# Substitutions in an antibody Fv directed at an HNH endonuclease motif protein

The target is the HNH endonuclease signature motif containing protein of Peptostreptococcus porci: MDNKTLQKLINWTREGKTYRCYQLNQWRGKNGIRNQALARDRYECQDCAKLGKYSKAVEVHHIKELKTHPHLFLNLDNVVCLCKECHNKRHDRDQRGGSKKIKKFENIERW

The starting Fv, numbered sequentially along each chain: VH: DVQLQESGPGLVKPSQSLSLTCTVTGYSISRIGYWNWIRQFPGNELEWMGYIRSSGYTIYNPSLKSRISITRDTSKNQFFLQLNPVTTEDTATYYCARYDRRSSQLEYWGQGTLVTVSA VL: DIKMTQSPSLMSASPGEKVTMTCSASSSVNLLYWYQQKPRSSPKPWIYLTSNLASGVPARFSGSGSGTSYSLTISSMEAEDAATYYCQQSYSRPETFGAGTKLEIK

The predicted pose of the binder on its target:
Amino acid sequence: MDNKTLQKLINWTREGKTYRCYQLNQWRGKNGIRNQALARDRYECQDCAKLGKYSKAVEVHHIKELKTHPHLFLNLDNVVCLCKECHNKRHDRDQRGGSKKIKKFENIERW
Amino acid sequence: DVQLQESGPGLVKPSQSLSLTCTVTGYSISRIGYWNWIRQFPGNELEWMGYIRSSGYTIYNPSLKSRISITRDTSKNQFFLQLNPVTTEDTATYYCARYDRRSSQLEYWGQGTLVTVSA
Amino acid sequence: DIKMTQSPSLMSASPGEKVTMTCSASSSVNLLYWYQQKPRSSPKPWIYLTSNLASGVPARFSGSGSGTSYSLTISSMEAEDAATYYCQQSYSRPETFGAGTKLEIK
């Protein structure tokens, strides 16, 4: 990722405009990180797969969040593919208070 | 250098069970991966049969659902196909293949083994 | 199941000619894969993620398309390109292949 893109991510995040980060061609384009991650994970939810279950992945979740690690936003190793339910479960844990404590030390649930 | 090699009987009678082995070298099947069986019919049509993940989780083609089983033995670095019962329509060349997560495709294929189902 | 339809089923080209073959899906598949197969050999990865060349694939090959409509193009036919080409989707289970386009040298 070049410095110009990194600065855009930082600025948009500070401005409360994180939706613009997800509109970047490097993220949502045909060869963007979202499509690469979904193909890598064969459109299977990875949290369901750990439980021996199949569910179609429809969300691409950042392990280390954009706010604290903007330099990892376009890193394929920093994303995991999830079904809607598992994505919501991770979101709910982050919001319910794990966010206050986990944001310091949790590597996998910082979204 | 991942290598896959199919083995098993080349001739099976109708109503019996087809059993094939895929032997993997250069990569542990216990590591994250998708271990596939694909077959190619005499008319050259390709059919994805299913896969087994490193966790032991399997997904099968619905067209084969009650007839197919894919299993593994991590100590021998092998995974297996069972198709039971078979008919003459199951005559095909059978391939094992590994899905590579980096290139997001079936990158590594065995050489294939022809299985003929006839009385 | 998502049906993959390849066209034409058989084609010929002289050395130096531009070759284009198509693959259409019965519903959107997001990204497409191509395999090359020669007689008595297993399929080889050829194009992945619609437009990326697999290792060792000559630069004269290209892939394009989106949604339900995809193509493989050879900018200048060479004798070694004579083979059968299969498209594949892995967006939905079961994964499915096209019936192939057999490409012959004139």

Nothing here is measured in a laboratory: structures and outcomes alike are computed predictions.

## Heavy-chain Y34->W + Y99->E

The predicted consequence of heavy-chain Y34->W + Y99->E is greatly weakened binding. In the starting design, which is the first baseline, these tyrosines of CDR-H1 and CDR-H3 both lie against target R42, and Y99 also hydrogen-bonds to the backbone of target A39.

The mutant cannot be placed reliably on the target, so its contacts are unknown. A bulkier ring may crowd the arginine, or glutamate may be a poor replacement for an aromatic face, but the two effects cannot be separated. Neither substitution is kept.

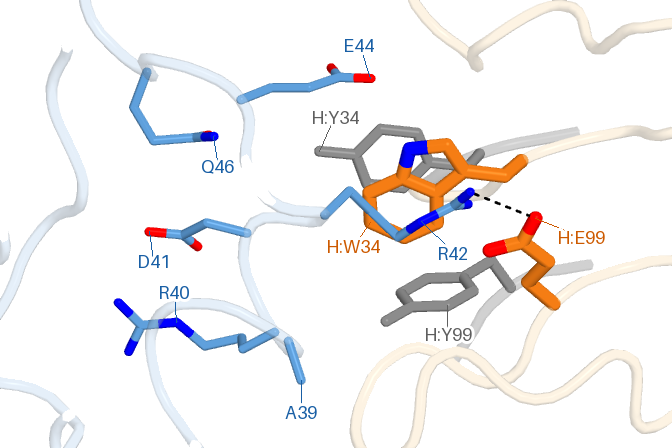
Heavy-chain Y34->W + Y99->E, with old side chains in gray, new ones in orange and target residues, including A39, R42 and E44, in blue. These views use one predicted model apiece and draw its polar contacts as dashes; the discussion ignores those that don't recur across predictions.

## Light-chain R93->N

The affinity of the light-chain R93->N mutant is estimated to be close to that of the baseline. This CDR-L3 arginine forms a salt bridge with target E44, rests against target R42 and hydrogen-bonds to its backbone. Asparagine makes no lasting contact. The loss may cost little because the arginine's attractions are offset by repulsion from target R42. The baseline stands.

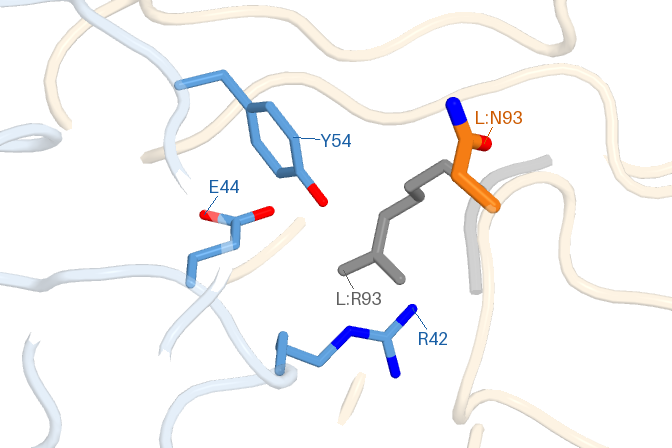
Light-chain R93->N with target R42, E44 and Y54.

## Heavy-chain Y51->L + I59->L

The modelled complex bearing heavy-chain Y51->L + I59->L is likely about as tight as the baseline. In CDR-H2, Y51 lies against target R42 and hydrogen-bonds to target E44, whereas leucine only grazes that arginine. Light-chain R93 also loses its packing there. At heavy-chain position 59, leucine meets target Y54 just as isoleucine does. The tyrosine's hydrogen bond seems dispensable in this setting, but the pair is not adopted.

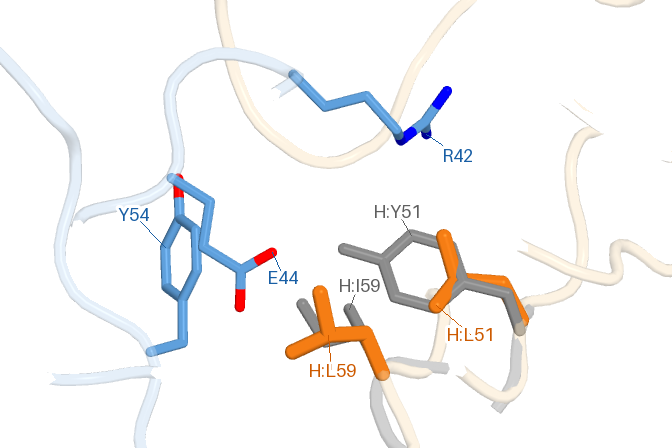
Heavy-chain Y51->L + I59->L with target R42, E44 and Y54.

## Heavy-chain Y99->F

Heavy-chain Y99->F is expected to strengthen binding. Phenylalanine keeps the ring against target R42 and gives up the hydrogen bond to the backbone of target A39. A partly buried hydroxyl must repay the cost of leaving water, and this one may fail to do so. The ring, which suits the flat cationic end of an arginine, appears to be the useful part. This mutant becomes the baseline.

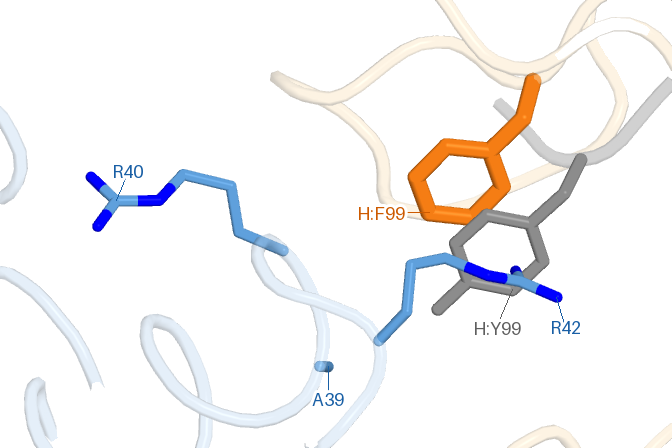
Heavy-chain Y99->F with target A39, R40 and R42.

## Heavy-chain R101->W

The computed consequence of heavy-chain R101->W is weakened binding. The CDR-H3 arginine lies along target R40, despite their like charges, and forms a salt bridge with target D41. Tryptophan preserves the packing and removes the repulsion, but loses the bridge. Light-chain contacts gained with target N31, Y43 and K56 do not compensate, which suggests that the ion pair matters. The arginine stays.

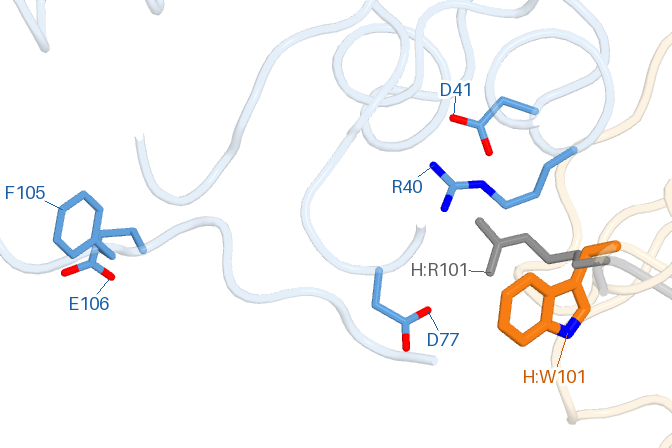
Heavy-chain R101->W with target residues including R40 and D41.

## Light-chain S90->A

The light-chain S90->A mutant has an estimated affinity near that of the baseline. Serine and alanine alike only brush target R42 and Y43 from this CDR-L3 position, so the hydroxyl probably contributes little to recognition. The substitution is not carried forward.

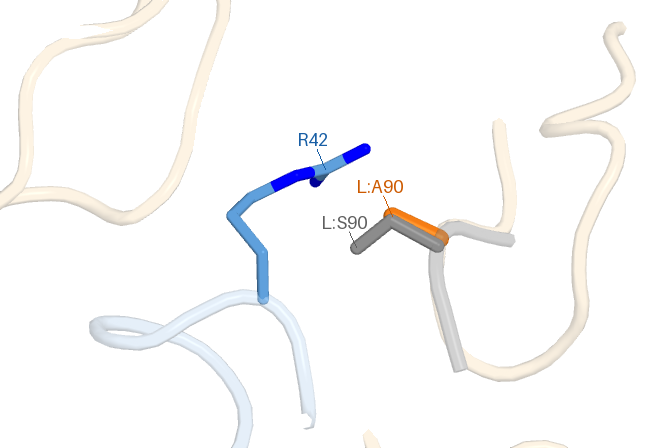
Light-chain S90->A with target R42.

## Heavy-chain S54->N

With heavy-chain S54->N, the predicted complex is likely no tighter or looser than the baseline. Neither side chain at this CDR-H2 position engages the target consistently. Heavy-chain F99 gains a contact with target R40, to no evident benefit, and the baseline is unchanged.

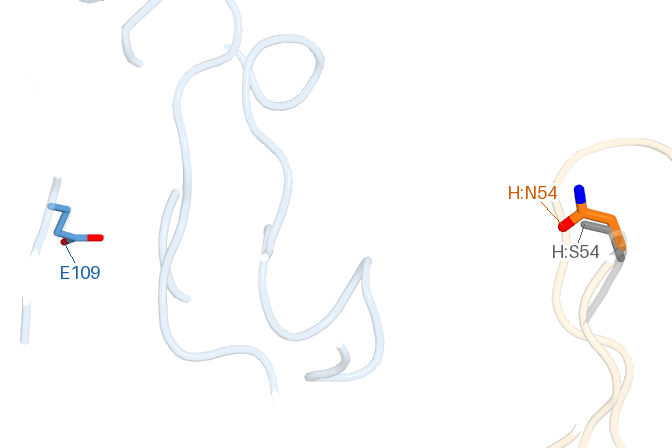
Heavy-chain S54->N with target E109.

## Heavy-chain Y34->H + light-chain L31->F

The expectation is that heavy-chain Y34->H + light-chain L31->F strengthens binding. Histidine retains the tyrosine's packing against target R42 and adds a hydrogen bond to it. In CDR-L1, leucine reaches only target N35, while phenylalanine spreads over target N31 and the helical residues N35, Q36 and A39. Elsewhere, heavy-chain N36 gains a hydrogen bond to target R42, and heavy-chain R53 and F99 settle against target A49 and R40, respectively.

Better polar pairing around the arginine and broader coverage of the helix are both plausible causes, and neither is tested alone. Both substitutions enter the baseline.

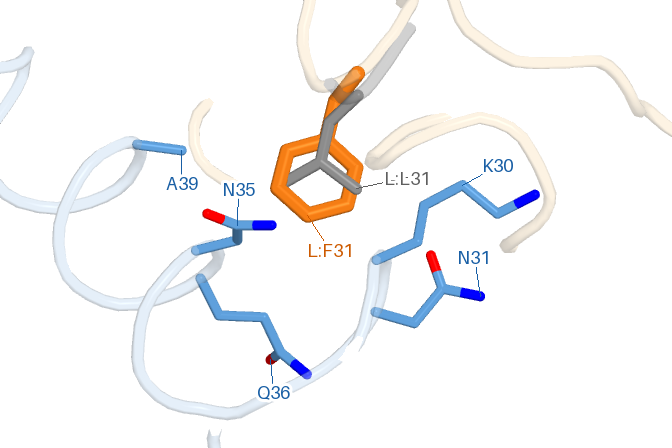
Light-chain L31->F with target K30, N31, N35, Q36 and A39.

## Heavy-chain Y57->F

The predicted result of heavy-chain Y57->F is preserved binding. Either ring at this CDR-H2 position covers target A49 and the loop formed by target G52, K53 and Y54. The contact appears to depend on the aromatic surface, with little need for the hydroxyl. The baseline retains tyrosine.

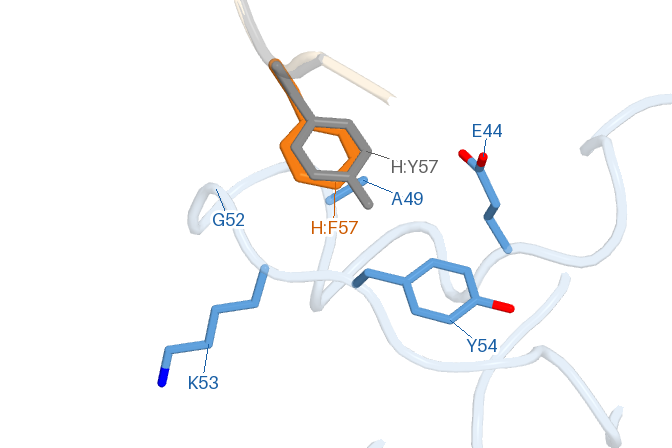
Heavy-chain Y57->F with target E44, A49, G52, K53 and Y54.

## Heavy-chain R101->N + S104->T + light-chain R93->G

The affinity of the heavy-chain R101->N + S104->T + light-chain R93->G mutant is estimated to be far below that of the baseline. Asparagine still touches target R40 but has no salt bridge to target D41. Threonine lies against target A39 and R40 without the serine's hydrogen bond to the R40 backbone. Glycine gives up both the salt bridge to target E44 and the contacts with target Y54.

The combined loss of polar interactions probably explains the large drop, although each share is unknown. All three substitutions are discarded.

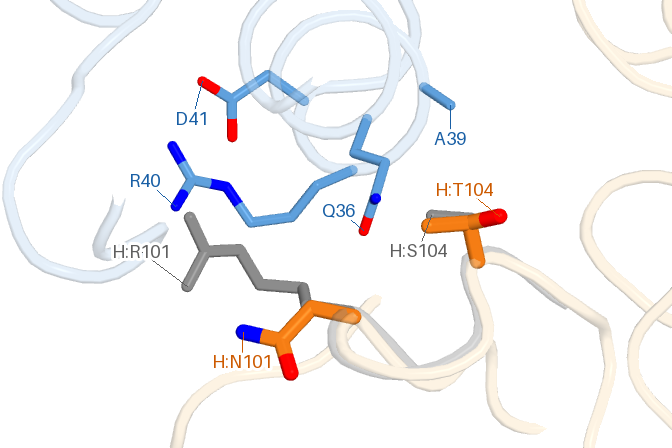
Heavy-chain R101->N + S104->T with target Q36, A39, R40 and D41.

## Heavy-chain R53->Y + F99->M + light-chain F31->W

The complex bearing heavy-chain R53->Y + F99->M + light-chain F31->W is predicted to be much looser than the baseline. Before substitution, R53 of CDR-H2 forms a salt bridge with target E44, hydrogen-bonds to target Q46 and touches target A49. Heavy-chain F99 lies against target R40 and R42, and light-chain F31 covers the target helix.

No dependable arrangement emerges for the mutant. The lost charge, the lost ring or the extra bulk against the helix could each be responsible. The baseline stands.

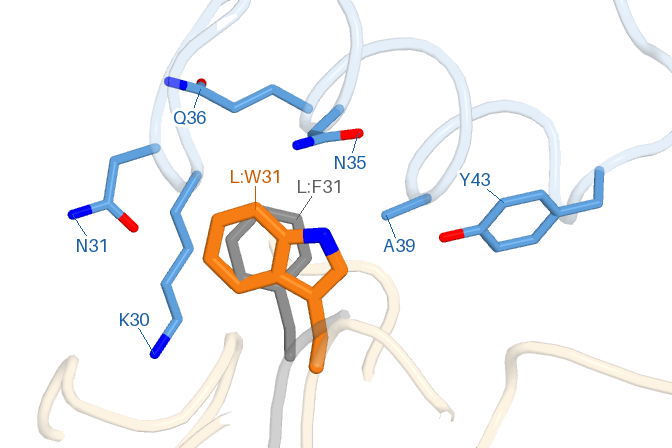
Light-chain F31->W with target residues including N31, N35, Q36, A39 and Y43.

## Heavy-chain S55->D + Y57->F + light-chain E95->D

Heavy-chain S55->D + Y57->F + light-chain E95->D is expected to leave binding about the same. In CDR-H2, serine skims target A49 and aspartate skims both A49 and G52, while the neighboring ring narrows its contact to target Y54. In CDR-L3, the shorter acid keeps the salt bridge to target R42.

The surrounding network shifts. Heavy-chain H34 gains a hydrogen bond to target E44, and heavy-chain N36 loses its bond to target R42. Light-chain R93 approaches that arginine, giving up its bridge to target E44 and its packing against target Y54. Gains and losses may cancel, and the set is not adopted.

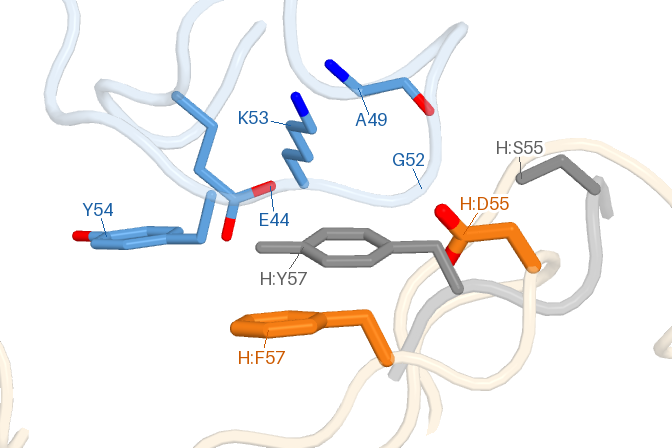
Heavy-chain S55->D + Y57->F with target E44, A49, G52, K53 and Y54.

## Light-chain E95->Q

The modelled consequence of light-chain E95->Q is weakened binding. Glutamate forms a salt bridge with target R42, whereas glutamine, similar in size but neutral, makes only glancing contact. Since aspartate keeps the bridge and is tolerated in the preceding combination, charge seems to matter more than length here. Glutamate is retained.

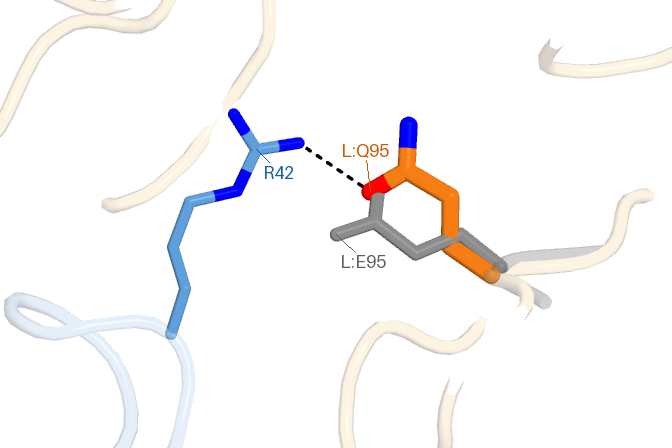
Light-chain E95->Q with target R42.

## Heavy-chain G33->S + R102->K

The estimated affinity of the heavy-chain G33->S + R102->K mutant is similar to that of the baseline. These positions, in CDR-H1 and CDR-H3, adjoin contact residues but have no persistent contact with the target before or after substitution. That probably accounts for their tolerance, and neither change is kept.

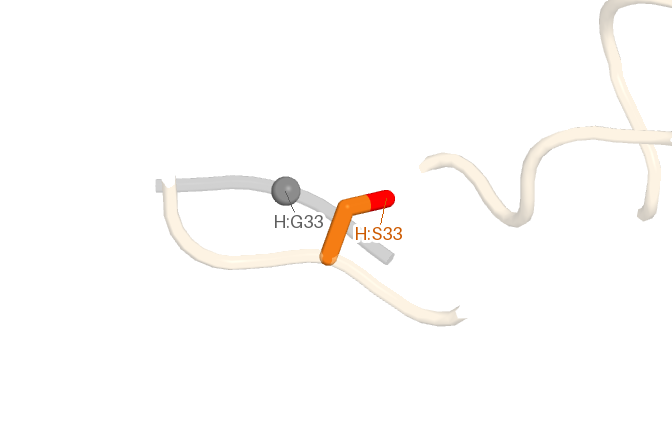
Heavy-chain G33->S, with no target residue near enough to be drawn.

## Heavy-chain S104->N

The computed complex bearing heavy-chain S104->N is likely looser than the baseline. Asparagine still meets target A39 but loses the serine's hydrogen bond to the backbone of target R40. Heavy-chain N36 also loses its bond to target R42, while heavy-chain H34 gains one to target E44. Threonine misses the same backbone bond in the earlier triple mutant, so the geometry may call for a small, unbranched donor. Serine stays.

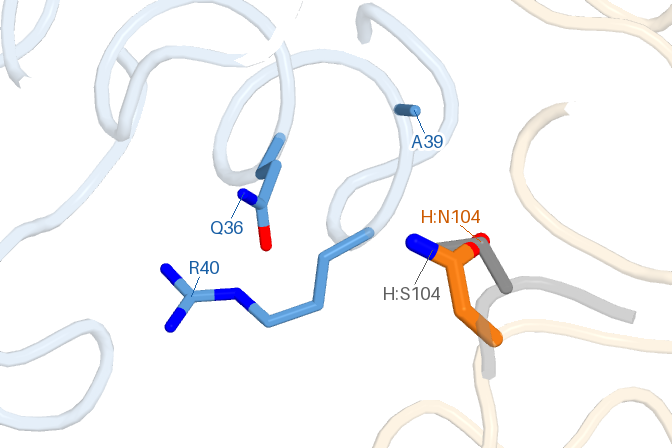
Heavy-chain S104->N with target Q36, A39 and R40.

## Heavy-chain Y51->Q

Heavy-chain Y51->Q is expected to weaken binding greatly. Glutamine maintains neither the packing against target R42 nor the hydrogen bond to target E44. Heavy-chain N36, R53 and F99 lose contacts with target R42, A49 and R40, respectively, although light-chain E95 gains packing against target R42.

Leucine also gives up most of the direct contacts, yet is tolerated alongside heavy-chain I59->L in the starting design. The position may therefore need hydrophobic bulk to support its neighbors, or the present baseline may depend more on the tyrosine. The substitution is rejected.

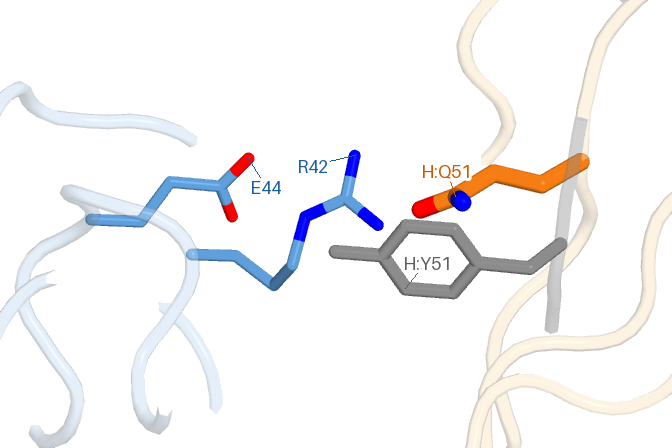
Heavy-chain Y51->Q with target R42 and E44.

## Heavy-chain S55->D + Y57->F + light-chain N30->D

The predicted consequence of heavy-chain S55->D + Y57->F + light-chain N30->D is strengthened binding. Heavy-chain D55 only grazes target A49 and G52, and heavy-chain F57 covers target G52, K53 and Y54 but no longer A49. In CDR-L1, aspartate keeps the asparagine's hydrogen bond to target Y43. Light-chain F31 trades target N31 and Q36 for L38 and Y43, light-chain L49 gains contact with target N35, and heavy-chain F99 leaves target R40.

The same heavy-chain pair gives no gain with light-chain E95->D, which points toward N30->D without isolating it. A carboxylate may accept a stronger hydrogen bond from the target tyrosine and help reseat the loop. All three substitutions are carried forward.

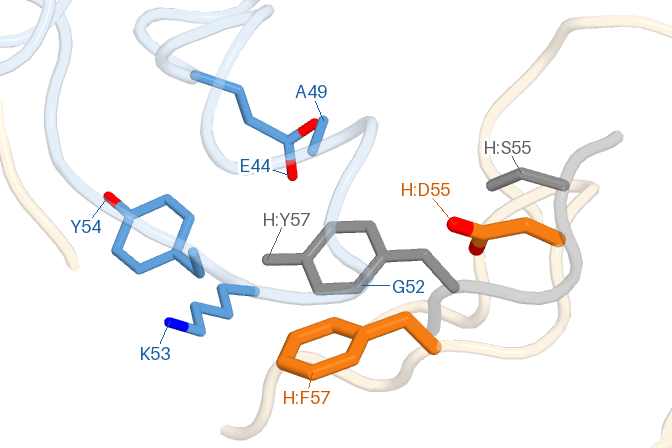
Heavy-chain S55->D + Y57->F beside target E44, A49, G52, K53 and Y54.

## The resulting design and what the target favors

The best design overall combines heavy-chain Y34->H + S55->D + Y57->F + Y99->F with light-chain N30->D + L31->F. Its interface is modelled with confidence, and its predicted binding is far better than that of the starting Fv.

Its sequence is: VH: DVQLQESGPGLVKPSQSLSLTCTVTGYSISRIGHWNWIRQFPGNELEWMGYIRSDGFTIYNPSLKSRISITRDTSKNQFFLQLNPVTTEDTATYYCARFDRRSSQLEYWGQGTLVTVSA VL: DIKMTQSPSLMSASPGEKVTMTCSASSSVDFLYWYQQKPRSSPKPWIYLTSNLASGVPARFSGSGSGTSYSLTISSMEAEDAATYYCQQSYSRPETFGAGTKLEIK

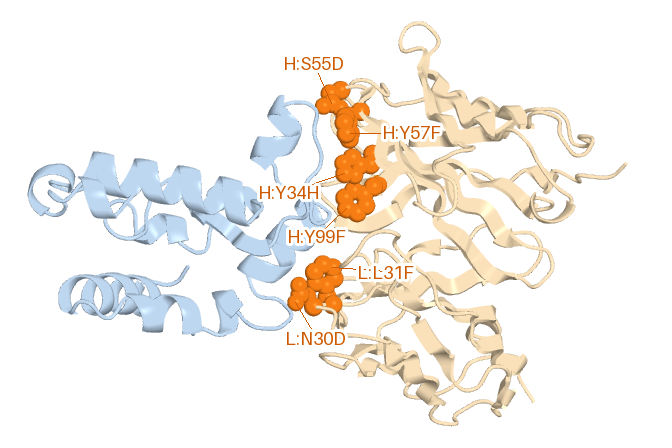
The whole final complex, with the target in pale blue, the binder in pale orange and side chains that differ from the start as orange spheres.

The predictions favor a binder that surrounds target R42 with rings, hydrogen-bond partners and a negative charge. Heavy-chain F99 and Y51 supply packing, heavy-chain H34 and N36 supply hydrogen bonds, and an acid at light-chain position 95 supplies the salt bridge. On either side, heavy-chain R101 and R53 pair with target D41 and E44, while the small heavy-chain S104 reaches the backbone of target R40.

Farther out, the favored design places light-chain F31 on the target helix and light-chain D30 beside target Y43, though both are tested only in combinations. The target loop around Y54 accepts either tyrosine or phenylalanine at heavy-chain position 57, with an aliphatic side chain at position 59. Light-chain positions 90 and 93 and heavy-chain positions 33, 54 and 102 tolerate modest changes without gain.

The predictions disfavor neutralizing light-chain E95, losing the salt bridge of heavy-chain R101, enlarging heavy-chain S104 and replacing heavy-chain Y51 with a flexible polar residue. Both mutants that remove the ring at heavy-chain position 99 while adding a tryptophan elsewhere also fare very poorly. The predicted gains come from modest substitutions that preserve the rings and the charge around target R42.